# A minibinder for phosphinothricin acetyltransferase

Target, phosphinothricin acetyltransferase: MEEPPPPPPGPVPVPPAGTRVRNASADDAAACAAVYAPYVTGTATTFELQPPTPAQMAQRIAAAAAAHAWLVLEDGGRVVGYAYAVPYGARPAYRWSCEVSVYVDAGSRGRGAGRALYGALLARLAERGFRTATARMTVPNEASAALHRAMGFEPVGTFRRIGFKHGAWHDVTWLQRSLADGDDPPPDPR

Starting binder, 64 residues: MDYDNMTDAELAALYLQIREAIWKGESTEEYVEIFKKMSPETREKLLNFADFMNDSDFYFLFAR

In silico complex, binder last:
């Protein structure tokens, strides 16, 4: 007799009305690049200096989707935001630790998109067997701080004057949260 | 095998196969020789995967 499947993870935040969260494919690369580019050119939210092309974004989607996850939020069939995970670091001992990121189109901010994307992403990573999520944010950024706090992240520390962009030095706060409990030693992520 | 005609998804899968072999302590010499035979464009894609995936060990092994 097989054991019943485990209960589903705890509640994932409901996406805004008329939207849905789904896996990205290469076809989403141009839309994701368009969401990201204003953050690159107009802010210090990311320390990249040149926006990736759609082709470069497709490569990033392929890498994260294969190993971790890349999710998009659709609003009426249009991609208005995305979230993804990469490994925290190279060493095999970090195998169960992720770094997560989220970007939402300026016209769609403040309506729960970030919570919906992060909620789905973190649940997906927990289901795959990852144990810890990390994030970083350039500070000050109250919207990002509120989002990360709402998603259960707690600050680890702040690097001061760690990056220089647009004629100024910037501070970066690192945050973490647990994704799942489990046996030790942990099974490899799936 | 024609690595230069692989899709991004196929190359990402190859990258992960190589990374897992490295983590298991398998010999990488065969993968290094295969990497040297790829076009510059294909090699750049694999190194960009490693960079994006925070995989400095892959990068240093294959970028030499």
């Amino acid at each position: 007799m097989e054991e019943p499947p485990p209960p589903p993870p705890g509640p994932v935040p409901v996406p805004p009305a008329g939207t849905r969260v789904r896996n990205a494919s290469a076809d989403d690369a141009a839309a994701c690049a368009a969401v990201y580019a204003p953050y690159v050119t107009g802010t210090a939210t990311t320390f990249e200096l040149q926006p990736p092309t759609p082709a470069q974004m497709a490569q990033r989607i392929a890498a994260a989707a294969a190993a971790h996850a890349w999710l998009v939020l659709e609003d009426g069939g249009r991609v208005v935001g995305y979230a993804y995970a990469v490994p925290y670091g190279a060493r095999p001992a970090y195998r169960w630790s992720c770094e997560v990121s989220v970007y939402v189109d300026a016209g769609s901010r403040g309506r729960g998109a970030g919570r919906a994307l992060y909620g789905a992403l973190l649940a997906r990573l927990a289901e795959r067997g990852f144990r810890t999520a990390t994030a970083r944010m350039t500070v000050p950024n109250e919207a990002s701080a509120a989002l990360h706090r709402a998603m259960g992240f707690e600050p680890v520390g702040t690097f001061r004057r760690i990056g220089f962009k647009h004629g100024a030095w910037h501070d970066v706060t690192w945050l973490q949260r647990s994704l799942a409990d489990g046996d030790d030693p942990p099974p490899d992520p799936r | 095998m024609d690595y230069d005609n692989m899709t991004d998804a196929e190359l990402a899968a190859l990258y992960l196969q190589i990374r897992e072999a490295i983590w298991k302590g398998e010999s990488t010499e065969e993968y290094v020789e295969i990497f040297k035979k790829m076009s510059p464009e294909t090699r750049e894609k694999l190194l960009n995967f490693a960079d994006f995936m925070n995989d400095s060990d892959f990068y240093f092994l294959f970028a030499r």

The site includes an alanine-rich target helix running through A58 to A67, strand residues W70, Y84, V86 and P87, and a more charged flank with R91, R95 and E99. Binder helices 1 and 3 lie against the alanine-rich helix, while the loop and helix that follow reach the flank.

Every effect reported here comes from a computed assessment of a predicted structure, not from measurement. Each trial mutates the parent sequence, meaning the best binder so far, and is compared with it.

## Helix 1 and the alanine-rich face

Trial 1. In the D8->L/L16->T variant, the predicted interaction with the target is strengthened. Binder D8 touches target Q59, whereas leucine also reaches A58, plausibly because a nonpolar side chain suits an alanine's methyl group. The smaller T16 only grazes target A66 and A67. Elsewhere, binder N48 gains a hydrogen bond to target Q59 and M53 reaches target A64, while E20 loses its salt bridge to target R95. Both mutations carry forward, with the credit undivided.

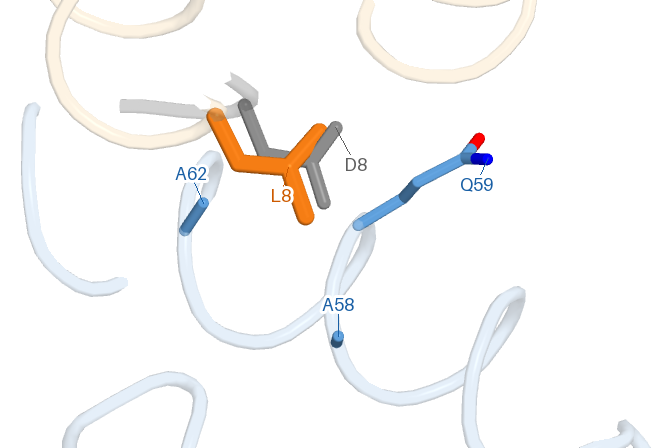
D8->L beside target A58, Q59 and A62, with the old side chain gray, the new one orange and target residues blue. Only one of the repeated predictions is pictured each time, with dashes for its possible hydrogen bonds; the text follows the consensus of the predictions, so the two can differ.

Trial 2. The expected effect of L8->R/S56->A on affinity is strongly detrimental, and no reliable complex emerges. Arginine puts a charge where leucine covers target A58 and Q59. Binder S56 only brushes target A90 and R91, so position 8 is the likelier cause. The parent stays.

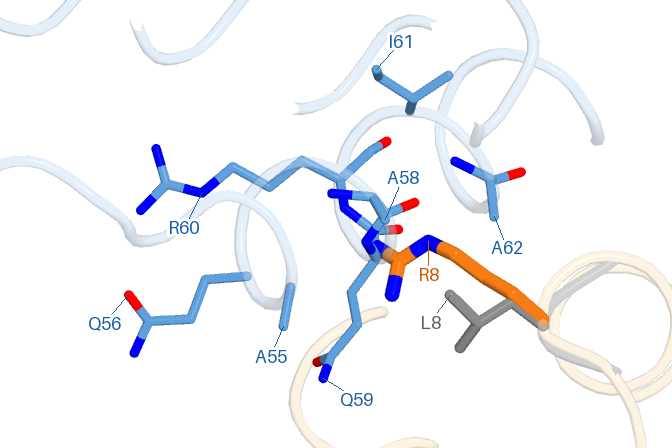
L8->R laid onto the parent's pose, near target A58, Q59 and A62.

## Around the link between helices 3 and 4

Trial 3. M53->H/D55->M may leave the binder far less potent in the prediction, which finds no dependable pose. Binder M53, in helix 3, lies among target A63, A64, H68, V86 and P87, a mostly nonpolar pocket that a rigid, polar ring may fit poorly. Loop residue D55 hardly meets target A90. Neither mutation is kept.

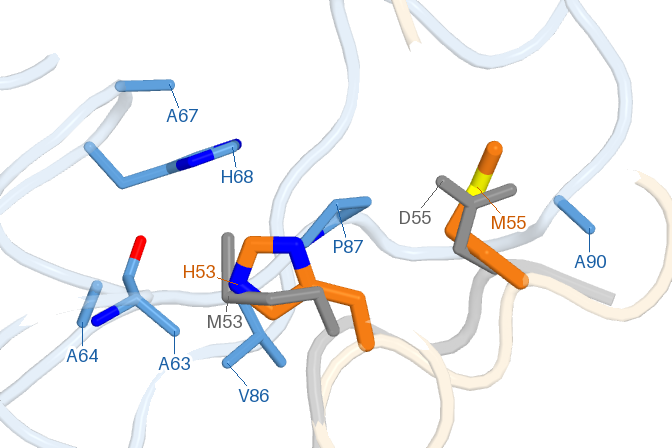
M53->H/D55->M with target A63, A64, H68, V86, P87 and A90.

Trial 4. With F49->L/M53->Q in place, the modelled binder plausibly binds much worse, and its placement is uncertain. Leucine removes the helix 3 ring that rests on target Q59 and A63. Glutamine has roughly methionine's length but brings an amide into the pocket. Either could explain the loss, and both are dropped.

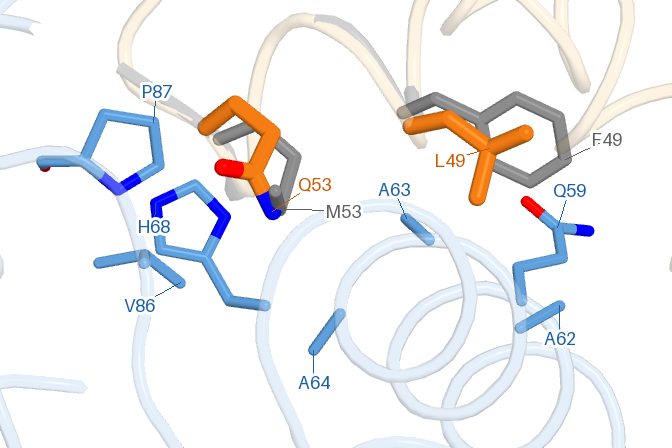
F49->L/M53->Q laid onto the parent's pose, near target Q59, A63, V86 and P87.

Trial 5. In terms of predicted binding, M6->L/D57->L is an improvement over the parent sequence. In helix 4, position 57 trades a salt bridge with target R91 for nonpolar contact with A90, and binder L8 now also reaches target A62. Loop position 6 makes no lasting contact with either side chain. The new packing may outweigh the ion pair, since exposed salt bridges often contribute little. This pair carries forward.

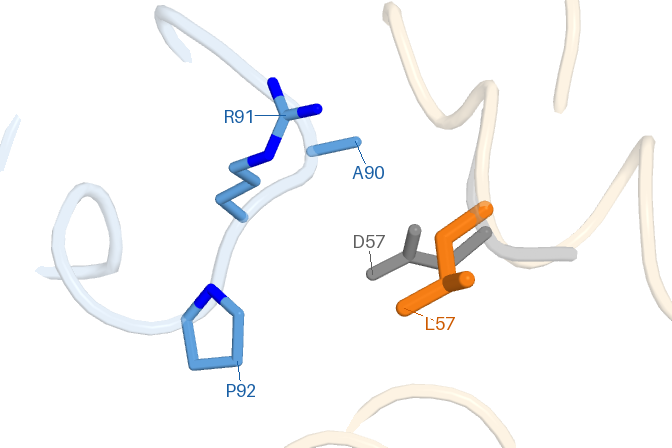
D57->L beside target A90, R91 and P92.

Trial 6. It seems from the model that the L8->Y/K24->R/M53->V variant binds far less strongly than the parent, with no settled pose. Tyrosine may crowd target A58, Q59 and A62, and valine may be too short for methionine's pocket. Binder K24, in helix 1, only skims target R95 and D188. The parent is retained.

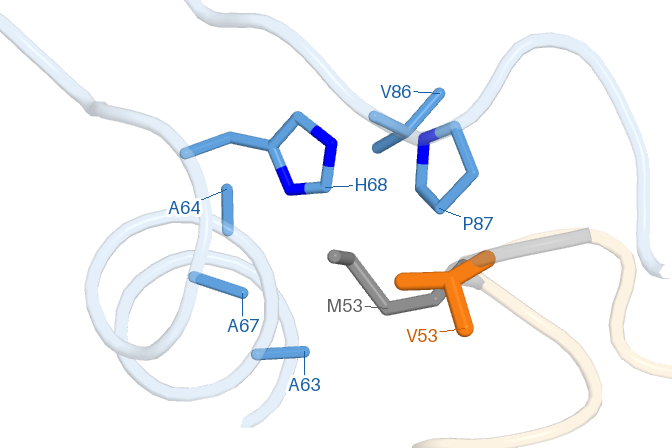
M53->V among target A63, A64, H68, V86 and P87.

Trial 7. In the L8->M/D55->W variant, the computed interaction is greatly weakened, and no trustworthy arrangement appears. Methionine keeps position 8 nonpolar, while tryptophan replaces a small loop residue that scarcely touches target A90. The old contacts do not explain so large a loss. Both are discarded.

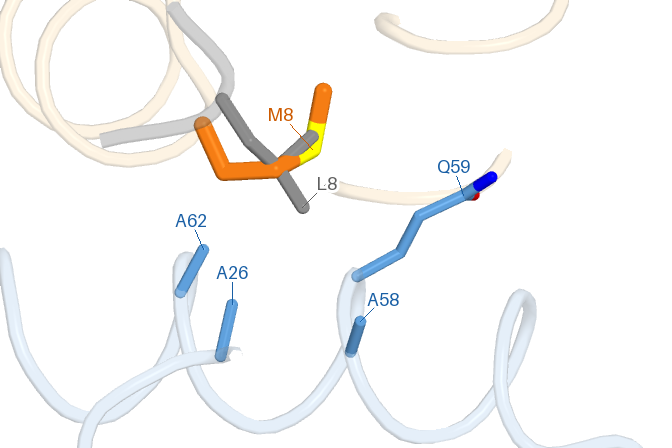
L8->M laid onto the parent's pose, near target A58, Q59 and A62.

## Helix 3 and its neighbors

Trial 8. The predicted effect of K45->H/F52->Y on affinity is severely detrimental. Binder H45 hydrogen-bonds to target Q59, which lysine only grazes. However, F52 contacts target R60, W70, Y84 and V86, and tyrosine keeps only R60 and V86. Binder M53 also loses target H68, and N54 loses its hydrogen bond to the target P87 backbone. The added hydroxyl may unseat the ring and its neighbors. The parent stands.

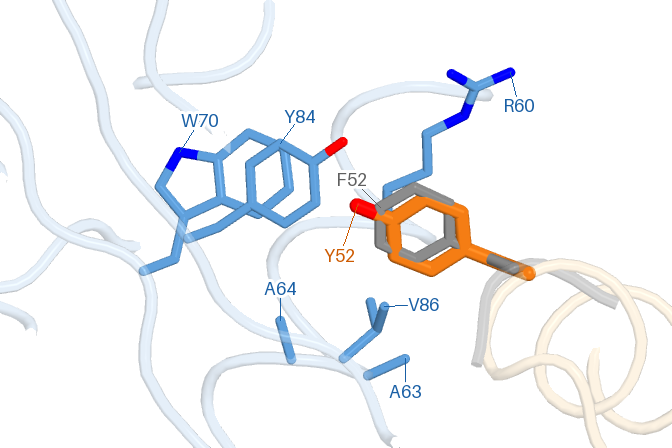
F52->Y with target R60, W70, Y84 and V86.

Trial 9. F52->Q/D55->N is expected to render the binder far less potent, and no convincing pose remains. Glutamine removes the ring that meets target W70 and Y84. That seems more disruptive than neutralizing the peripheral D55, though the two are not separated. Neither carries forward.

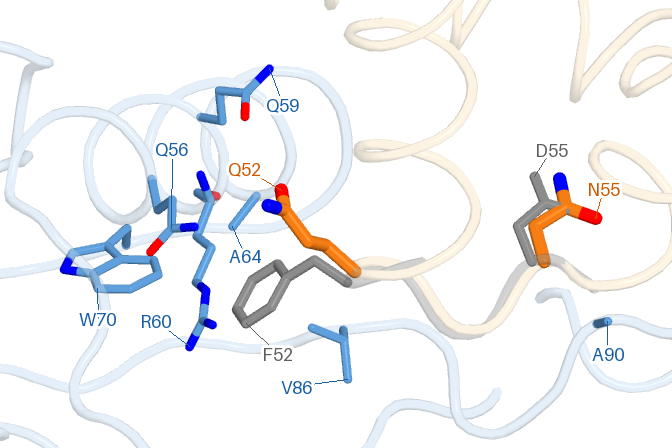
F52->Q/D55->N near target R60, W70, V86 and A90.

Trial 10. With K45->S/D55->W, the binder is predicted to bind much worse and cannot be placed reliably. The original residues make only glancing contact with target Q59 and A90, which explains little. D55->W also appears in trial 7, so tryptophan may disturb the binder's loop. The parent is unchanged.

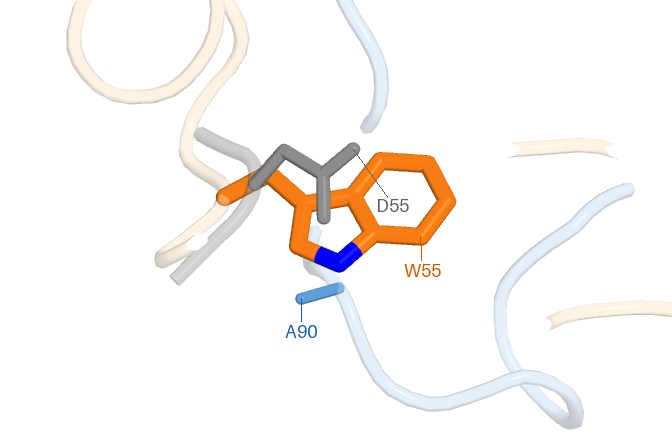
D55->W beside target A90.

Trial 11. For modelled binding, K24->R/M53->L is a step backward. Binder L53 keeps target A63, V86 and P87 but misses A64 and H68, and R24 makes no persistent contact. Binder L8 also loses target A62, T16 loses target A67, and N54 loses its bond to target P87. Branched leucine may lack methionine's reach. Both mutations are left behind.

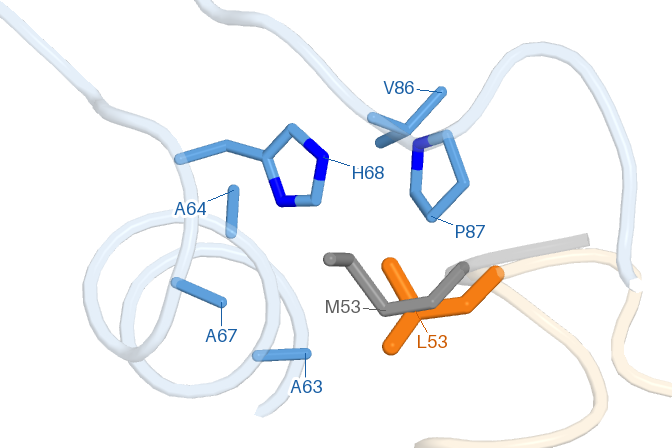
M53->L among target A63, A64, H68, V86 and P87.

Trial 12. The F49->H/N54->M variant seems, computationally, to bind far less strongly, with no credible pose. Histidine places a polar ring against target Q59 and A63, and methionine's side chain cannot replace asparagine's hydrogen bond to the target P87 backbone. Either may matter, and neither is kept.

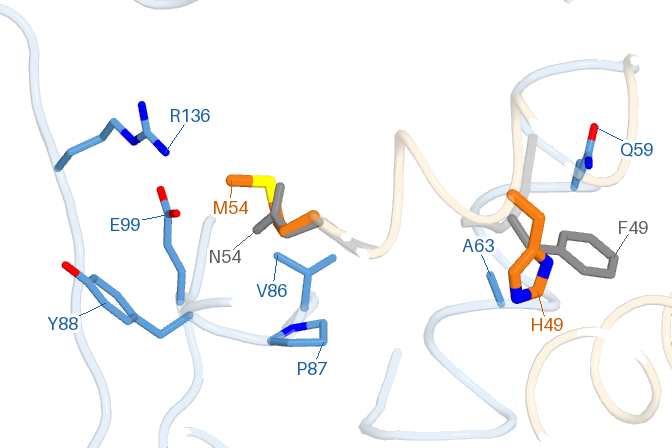
F49->H/N54->M near target Q59, A63, P87 and E99.

Trial 13. In the A12->R/F52->Y/M53->H variant, the predicted interaction is drastically weakened and the pose is unresolved. Arginine replaces a small helix 1 residue facing target A62, while both large nonpolar residues at the end of helix 3 become more polar. The blame cannot be divided, and the parent stays.

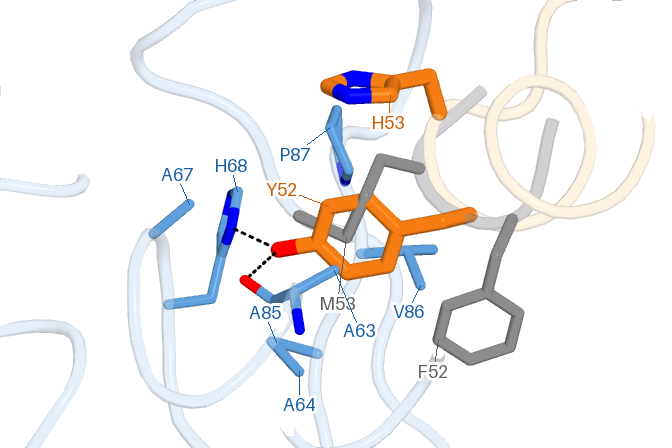
F52->Y/M53->H near target A63, H68, V86 and P87.

## Helix 1 and both flanks of the site

Trial 14. The expected effect of E20->R/W23->M/N54->R on affinity is beneficial. Binder R54 gives up the target P87 bond for a salt bridge with E99. In helix 1, R20 hydrogen-bonds to the target R190 backbone, where glutamate has no steady partner. M23 keeps tryptophan's packing on target P92 and R95, loses its bond to the A90 backbone, and bonds to R95 through its own backbone. Binder T16 also settles onto target A66. The new contacts apparently outweigh having R20 near target R128 and R54 near target R136. All three mutations carry forward as a set.

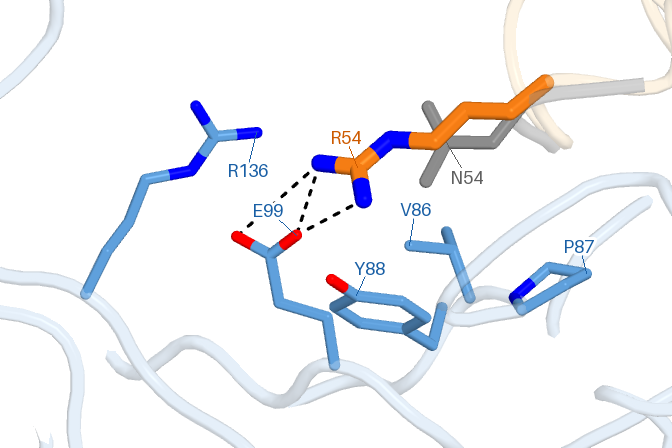
N54->R with target P87, E99 and R136.

Trial 15. T28->L/M53->L may make the binder less potent, according to the model. Loop position 28 has no stable target contact before or after. As in trial 11, binder L53 misses target A64 and H68, and helix 1 loosens: L8 loses target A62, and T16 loses target A66 and A67. The repetition points to position 53. The parent is retained.

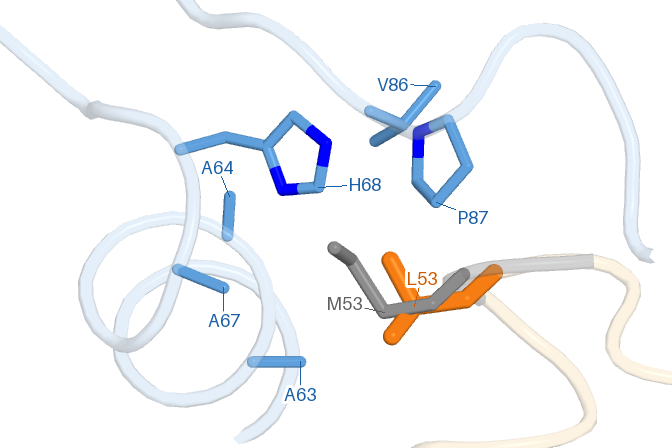
M53->L beside target A63, A64, H68, V86 and P87.

Trial 16. With L8->S/T16->N in place, predicted binding is much worse. Serine abandons target A58 and Q59 and only brushes A62. Binder N16 keeps contact with target A66 and A67 and adds a hydrogen bond to the A66 backbone, while R20 gains one to the target P189 backbone and leaves R128. These gains apparently cannot replace leucine's packing. The pair is dropped.

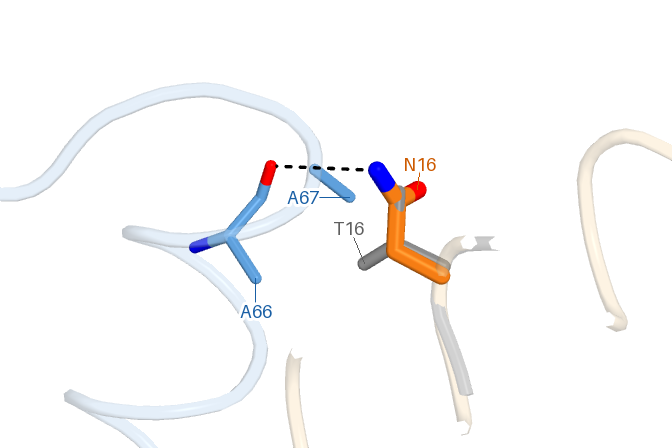
T16->N beside target A66 and A67.

Trial 17. In computed binding, A12->R/F49->Y is a large step backward, with no well-defined complex. Both mutations add bulk and polarity against the target helix, arginine at A62 and tyrosine at Q59 and A63. This close-fitting face may have room for neither. The parent stands.

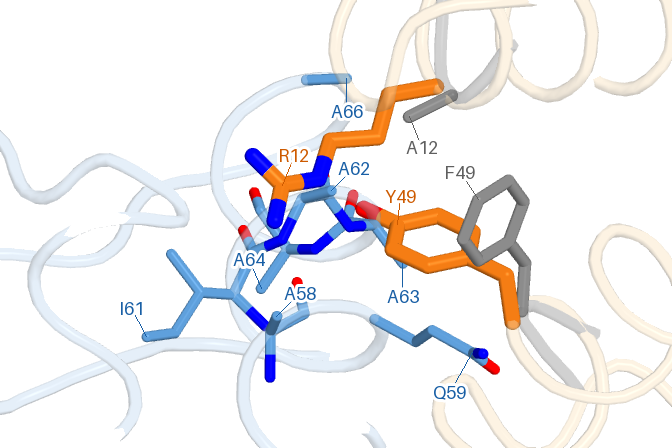
A12->R/F49->Y laid onto the parent's pose, near target Q59, A62 and A63.

Trial 18. The R20->D/R54->W variant appears in the prediction to bind far less strongly. Binder D20 loses the bond to target R190, and W54 exchanges the target E99 salt bridge for contact with V86. Although both like-charge pairings disappear, the polar contacts seem to matter more. Neither mutation is kept.

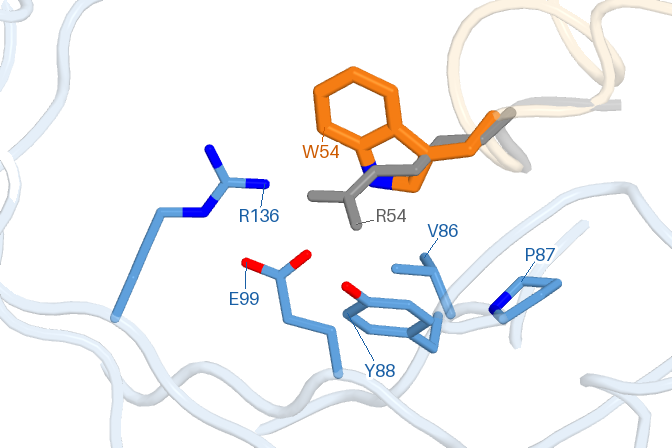
R54->W with target V86, E99 and R136.

## What this target wants

The best design comes from trial 14 and is predicted to bind far better than the start. It carries M6->L/D8->L/L16->T/E20->R/W23->M/N54->R/D57->L.

Final binder: MDYDNLTLAELAALYTQIRRAIMKGESTEEYVEIFKKMSPETREKLLNFADFMRDSLFYFLFAR

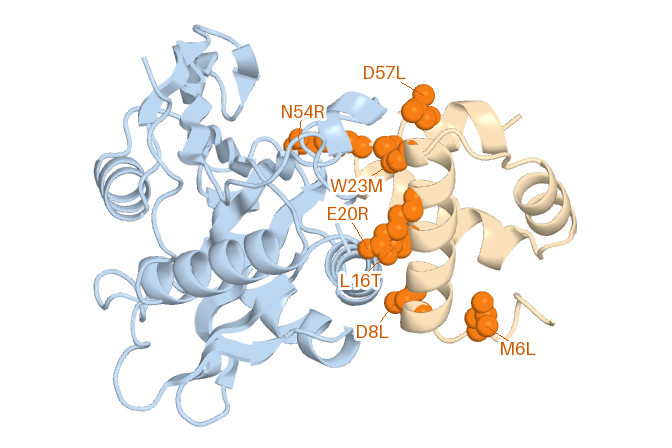
The final complex, with the target pale blue, the binder pale orange and the changed side chains as orange spheres.

The predictions favor a nonpolar core on binder helix 3: F49 against target Q59 and A63, F52 against target W70, Y84 and V86, and a long, flexible M53 reaching target A64 and H68. Along helix 1, they favor leucine at 8, a small residue at 12 and threonine at 16, covering the target's alanines.

At the edges, they favor binder R54 paired with target E99, R20 reaching the target's C-terminal backbone, M23 on target P92 and R95, and L57, which finally rests on target P92. These preferences come from combined mutations, so individual contributions remain uncertain.

The predictions argue against polar or shorter replacements at binder positions 49, 52 and 53, arginine at 8 or 12, and tryptophan at 54 or 55. Above all, they disfavor giving up core packing in exchange for an extra hydrogen bond.